# Designing a nanobody against a dUTPase

The target was deoxyuridine 5'-triphosphate nucleotidohydrolase (dUTPase) from *Tribonema minus*.

Target sequence: MLNVQRLSENATLPTRAHNAVGFDLYSAHSAVIPAHNNALVETDLSMQVPESAYGRITNKRRLGLKNKLEVYAGIVDGTHTGNVGVVLFNHADEDVTVNKGDCIAQLILEQVVIAQIKEGNNVYA

Starting nanobody, numbered sequentially along the chain: QVQLQESGGGLVQPGGSLRLSCAASGSTFNIKLMGWYRQDPGKGRELVALIYSGGTLIYAGSVKGRFTISRDNAKNTVYLEMSSLKPEDTAVYYCNAIQRESRGIYESFWGQGTQVTVSS

Modelled complex:
Amino acid sequence: MLNVQRLSENATLPTRAHNAVGFDLYSAHSAVIPAHNNALVETDLSMQVPESAYGRITNKRRLGLKNKLEVYAGIVDGTHTGNVGVVLFNHADEDVTVNKGDCIAQLILEQVVIAQIKEGNNVYA
Amino acid sequence: QVQLQESGGGLVQPGGSLRLSCAASGSTFNIKLMGWYRQDPGKGRELVALIYSGGTLIYAGSVKGRFTISRDNAKNTVYLEMSSLKPEDTAVYYCNAIQRESRGIYESFWGQGTQVTVSS
Repeated sequence: MLNVQRLSENATLPTRAHNAVGFDLYSAHSAVIPAHNNALVETDLSMQVPESAYGRITNKRRLGLKNKLEVYAGIVDGTHTGNVGVVLFNHADEDVTVNKGDCIAQLILEQVVIAQIKEGNNVYA
Repeated sequence: QVQLQESGGGLVQPGGSLRLSCAASGSTFNIKLMGWYRQDPGKGRELVALIYSGGTLIYAGSVKGRFTISRDNAKNTVYLEMSSLKPEDTAVYYCNAIQRESRGIYESFWGQGTQVTVSS
């Protein structure tokens, strides 16, 4: 279970289509992303990722194909309560508008193994 | 409002190392992230590394393990330690800062760029 808190009434809860591996994330604000430039777009959500996992924020294919927007980074801080944001880069020669409620990225929860390093003499046994 | 000054670029042989610095000045309150992008002639700017105000680091896959970003908050300066440099790392490197003006409104600032050339 991913625990999510709205930080404003502009937030849209993450959604997952049937059979999707990740959750769609949505902009809480309208923003213009200038040609060949970046922007930080906030979701107005805070999230608590399960202890054995971390969240990776990545591209939605439609954004790259249609608007030449690329997700460069997402802000999912391991210590927070902070607003989850997405750094988008516009590869087009003209400005692109992101509207409140637009899908801007997807969040994938990835399970991690937290292991200690042990030096061994026989790693193939 | 935010001025960014890069330094540390230059010519280096393959396998070499460089350290880039970016000092931020002016109205530096509420900078949420700083980082480095690079641009080859004829291509768009690509992300190299980011550091968030909370300390989270992001690296492009092509530089992970070879480059390290760090921040000195007292000096409002970010560094990019580049090692094991390859010819494909040749580019103009730009410092970037994204500052929060108000909720949902951010402004992006860029430096003038510093050339890194990796060649025999």

All structures and outcomes described here were computed from models of the binding interface, not measured.

## Round 1

The nanobody mutations Y52W in CDR2 and G104Q in CDR3 left predicted binding about the same. Y52 had rested against target I75, whereas the larger tryptophan lay against target L40 and V87. Q104 added a hydrogen bond to target H29. These contacts brought no net gain, and the starting design remained the incumbent, the best so far.

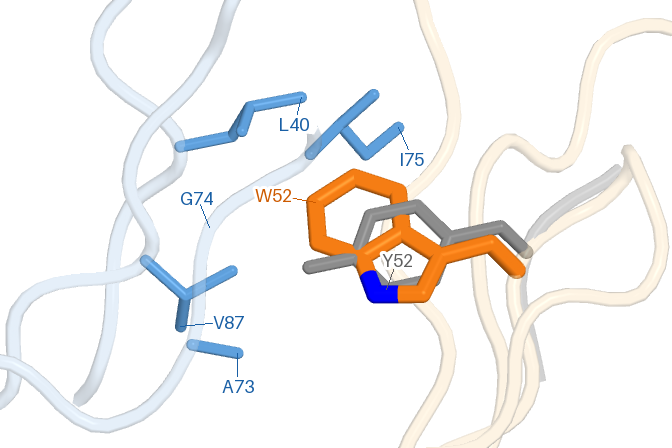
Y52W near target L40, I75 and V87, with the old side chain gray, the new one orange and target residues blue. Each close-up shows one of several predicted models, with close polar atoms joined by dashes; the text follows the consensus of the predictions, so the two can differ.

## Round 2

With N96T and S108L in CDR3, the design came out far behind in the prediction. Both original side chains had hydrogen-bonded to target N38, and the variant could not be placed reliably on the target. Leucine's side chain cannot hydrogen-bond and threonine is shorter than asparagine, so together they may have undone a polar anchor.

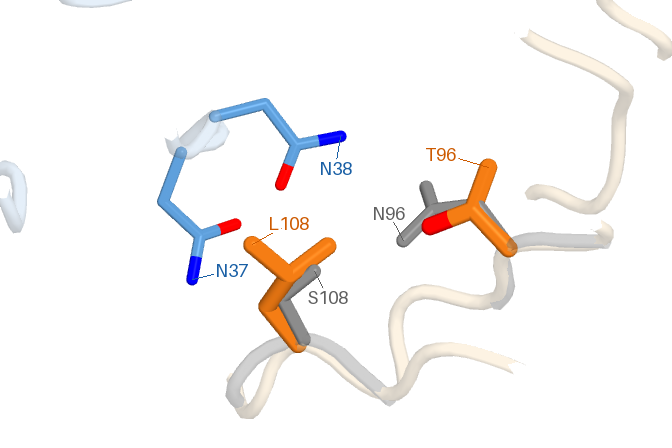
S108L and N96T beside target N37 and N38, with the variant laid onto the incumbent's pose.

## Round 3

K32W in CDR1 and S108R were predicted to impair binding severely. Nanobody K32 had only grazed target L40, while S108 had bonded to target N38. No dependable binding arrangement emerged. Arginine may have been too long for the serine's place, although the tryptophan could also have contributed.

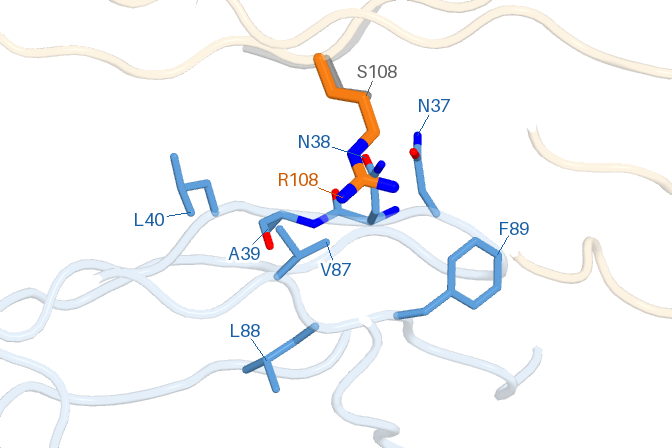
S108R near target N37, N38 and L40, superimposed on the incumbent's pose.

## Round 4

Y52L, I58A and Y106V made the modelled interaction much weaker. In CDR2, Y52 and I58 had covered target I75 and A73. In CDR3, Y106 had lain across target L40 and E42 and hydrogen-bonded to E42. Shrinking all three plausibly removed too much contact surface, and the model found no convincing placement.

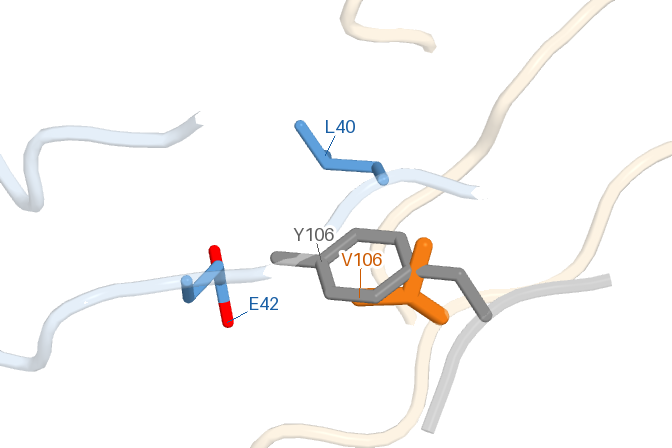
Y106V beside target L40 and E42.

## Round 5

T56N in CDR2 and Y106F came out ahead in the prediction. T56 had scarcely reached target D77, but asparagine hydrogen-bonded to the backbone of target V76. Phenylalanine kept the ring contact with target L40 and E42 while giving up the hydroxyl bond to E42, which now formed a salt bridge with nanobody R100. Removing the hydroxyl may have freed that carboxylate for a charged partner. Either mutation could have supplied the gain, and both entered the new incumbent.

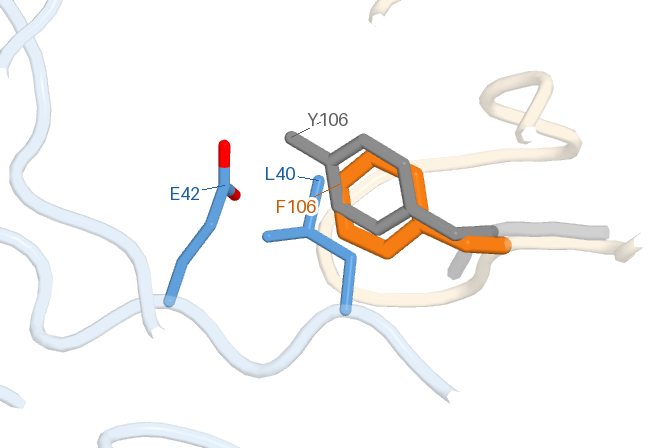
Y106F beside target L40 and E42.

## Round 6

G104E and F106Q were expected to hurt binding. E104 only brushed target H29 and S30. Q106 replaced the ring's contacts with packing against target A39 and a hydrogen bond to the L40 backbone. The nanobody shifted: its K32, L33 and I58 gained contacts, but its R45, Y52 and I98 lost their hold on target F89, I75 and L40, respectively. The ring may have helped to seat the whole interface.

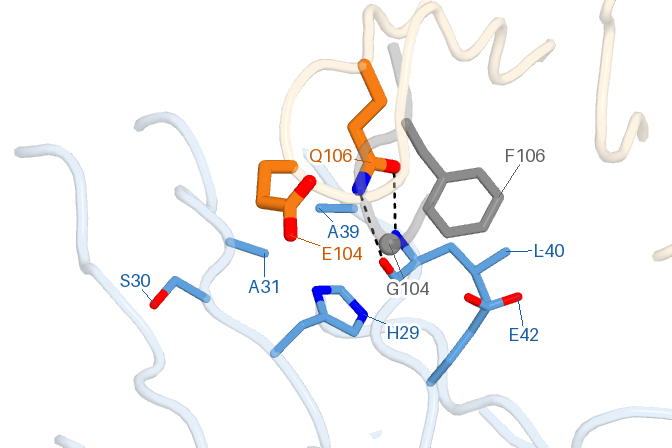
F106Q and G104E near target H29, S30, A39, L40 and E42.

## Round 7

Combining Y52L with the reversions N56T and F106Y weakened the modelled interaction. L52 kept contact with target I75 but not D77, and T56 lost the bond to the target V76 backbone. Y106 regained its hydrogen bond to target E42, while nanobody R100 lost its salt bridge there, again suggesting that hydroxyl and arginine competed.

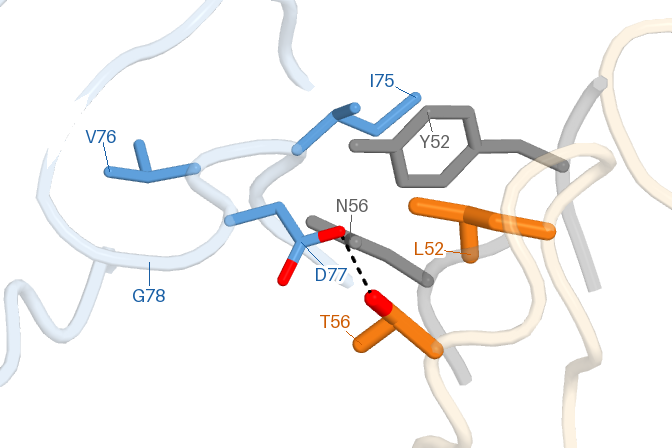
Y52L and N56T beside target I75, V76 and D77.

## Round 8

K32E and the CDR3 mutation R103E made little difference to predicted binding. Position 32 stayed at the fringe of target L40. Nanobody R103 had formed a salt bridge with target D44, so glutamate put like charges close together. The absence of a net penalty suggested that this bridge mattered little, perhaps because water screened it. The incumbent stood.

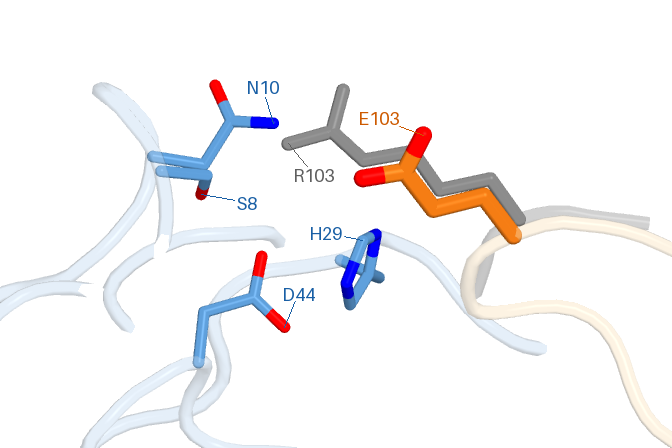
R103E near target S8, H29 and D44.

## Round 9

Y52L, together with E101I and E107R in CDR3, was predicted to improve binding. Leucine preserved the hydrophobic contact with target I75 and dropped the one with D77. Positions 101 and 107 made no lasting target contact before or after, so the contacts did not explain the gain. Removing two negative charges may have suited a target surface bearing E42, D44 and D77, or altered the loop's shape. All three mutations were carried into the new incumbent.

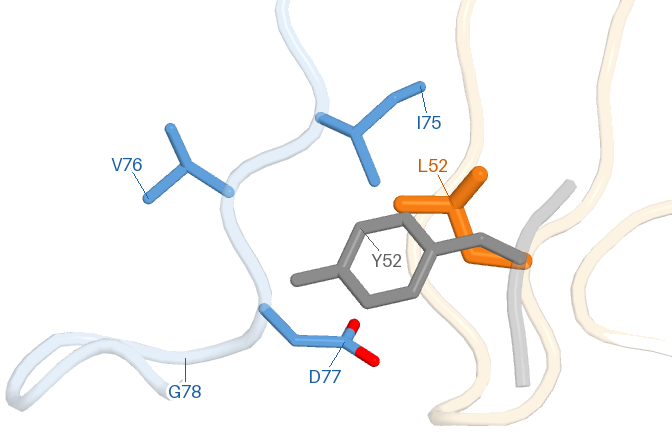
Y52L beside target I75 and D77.

## Round 10

The modelled interaction became much weaker with N56R and R103M. R56 merely skimmed target I75 and V76, losing asparagine's backbone hydrogen bond. R103, which in this incumbent bonded to target S8, gave way to a methionine that hardly reached target H29. Nanobody Y37 gained contact with target F89, to no net benefit. Since position 103 had tolerated glutamate earlier, suspicion fell more on position 56, though neither was tested alone.

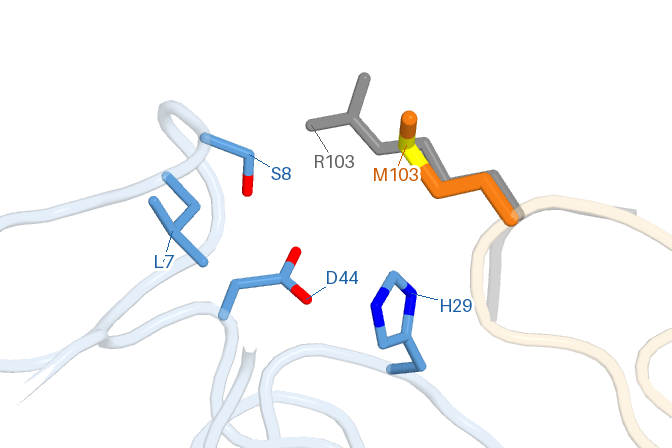
R103M near target S8, H29 and D44.

## Round 11

N96T, I98S and S108T, all in CDR3, fell far behind in the prediction, and the variant's placement was uncertain. Nanobody N96 and S108 had bonded to target N38, and I98 had supplied hydrophobic contact with target L40. Threonine can hydrogen-bond, but its branched shape may have spoiled the geometry, while serine offered little surface to L40.

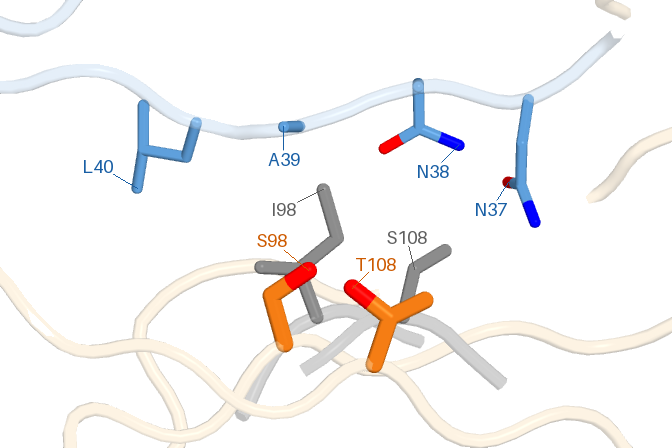
S108T and I98S beside target N37, N38 and L40.

## Round 12

L50R and L52F in CDR2, with G104K, were expected to hurt binding badly. Nanobody L50 had sat at the edge of target A73, L52 against I75, and G104 near H29 and E42. The model gave no trustworthy complex. Position 52 had accommodated rings before, so a long, charged arginine beside the nonpolar A73 was a plausible but unproven cause.

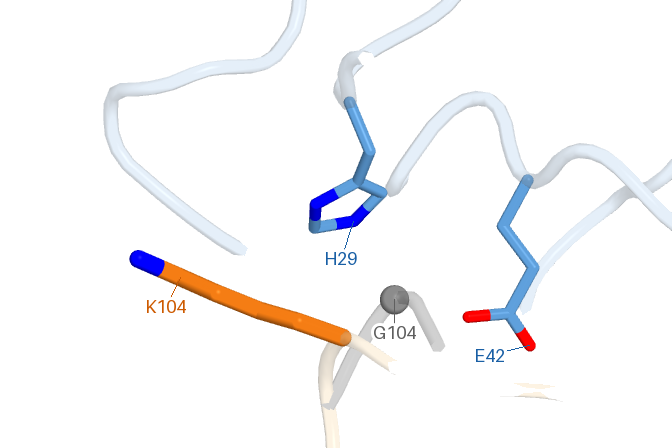
G104K near target H29 and E42, with the variant overlaid on the incumbent's pose.

## Round 13

Predicted binding was greatly impaired by L52V, G104T and F106I. V52 still met target I75, and T104 made only slight contact with target H29. I106 retained target L40 but lost E42, suggesting that a branched aliphatic side chain could not span the surface that a flat ring covered.

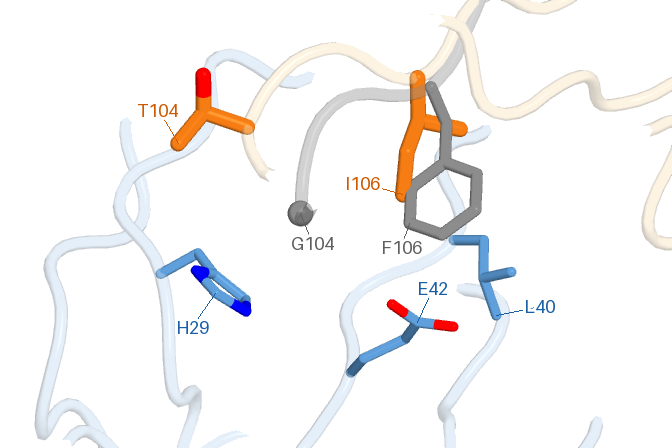
F106I and G104T near target H29, L40 and E42.

## Round 14

The variant with G54S in CDR2, N96Y and G104N came out far behind in the prediction, without a reliable position on the target. The backbone of nanobody G54 had hydrogen-bonded to target D77, possibly in a conformation that favored glycine. Tyrosine was also much bulkier than the asparagine that had bonded to target N38. G104 had made only marginal contacts, but the three effects could not be separated.

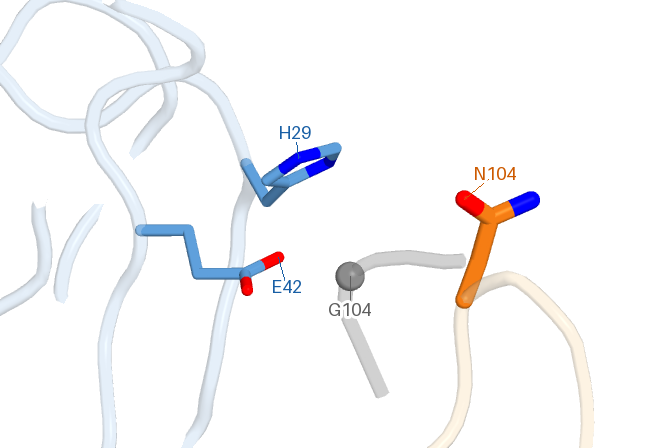
G104N near target H29 and E42, shown on the incumbent's pose.

## Round 15

G104P and F106Y were predicted to impair binding. Proline settled against target H29, and tyrosine restored the hydrogen bond to target E42. However, the nanobody framework residue W110 lost its packing against target N37 and N38. Local gains had apparently come at a cost elsewhere, perhaps because the loop sat differently.

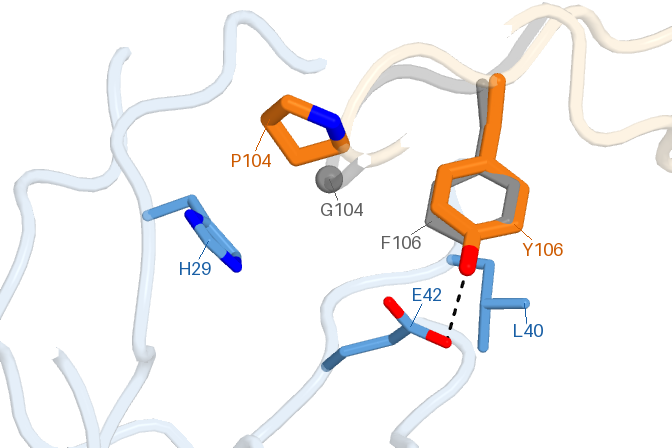
F106Y and G104P near target H29, L40 and E42.

## Round 16

G104Q and S108H left the modelled interaction far weaker, with no credible binding arrangement. G104 had only grazed target H29 and E42, and glutamine had been tolerated there in round 1. That pointed to histidine, whose ring may have been too large where S108 had bonded to target N38.

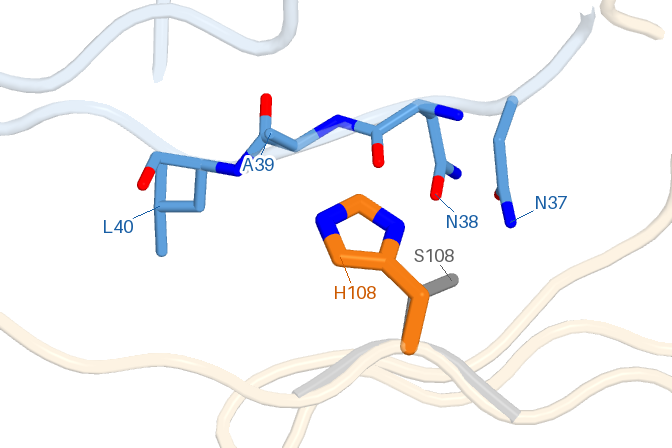
S108H beside target N37, N38 and L40, laid onto the incumbent's pose.

## Round 17

L52F and F106Y came out behind in the prediction. F52 kept contact with target I75, and Y106 again bonded to target E42. Nanobody Y37 and W110 gained contact with target F89, and S108 bonded to target N37, but W110 lost its packing against target N38. These exchanges did not clearly explain the decline, although every variant that restored Y106 had fallen behind.

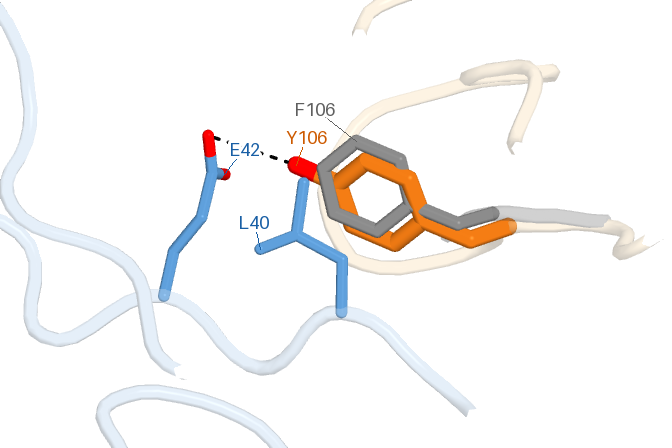
F106Y beside target L40 and E42.

## What this target wants from a binder

The round 9 design was the best overall. Carrying Y52L, T56N, E101I, Y106F and E107R, it came out far ahead of the start in the prediction, with a confidently modelled interface.

Final nanobody: QVQLQESGGGLVQPGGSLRLSCAASGSTFNIKLMGWYRQDPGKGRELVALILSGGNLIYAGSVKGRFTISRDNAKNTVYLEMSSLKPEDTAVYYCNAIQRISRGIFRSFWGQGTQVTVSS

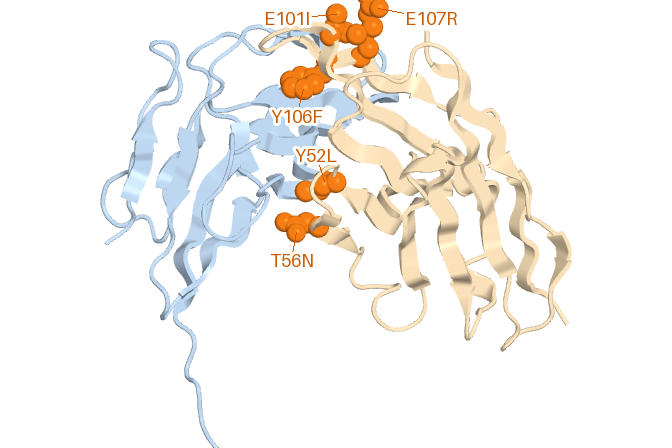
The final complex, with the target pale blue, the nanobody pale orange and side chains that differ from the start as orange spheres.

The predictions favored compact polar side chains around target N38: nanobody N96 and S108, supported by framework Y37 and by W110, which bonded to target N37. Every variant that altered 96 or 108 lost its reliable placement, though each carried more than one mutation.

They also favored hydrophobic cover for the target's strands. Nanobody I98 and F106 met target L40, L33 and L52 met I75, and I58 met A73. In the framework, Y37 and L47 lay against target Y72, while R45 bonded to it through the backbone and contacted F89. Position 106 fared best with a ring lacking the hydroxyl. At the target's V76 and D77 loop, the favored partners were N56 and the G54 backbone.

Position 103 appeared less demanding, new contacts from 104 brought no net gain, and replacing the glutamates at 101 and 107 accompanied an improvement. The predictions argued against bulk near target N38, arginine at nanobody 50 or 56, and smaller or polar replacements for the ring at 106.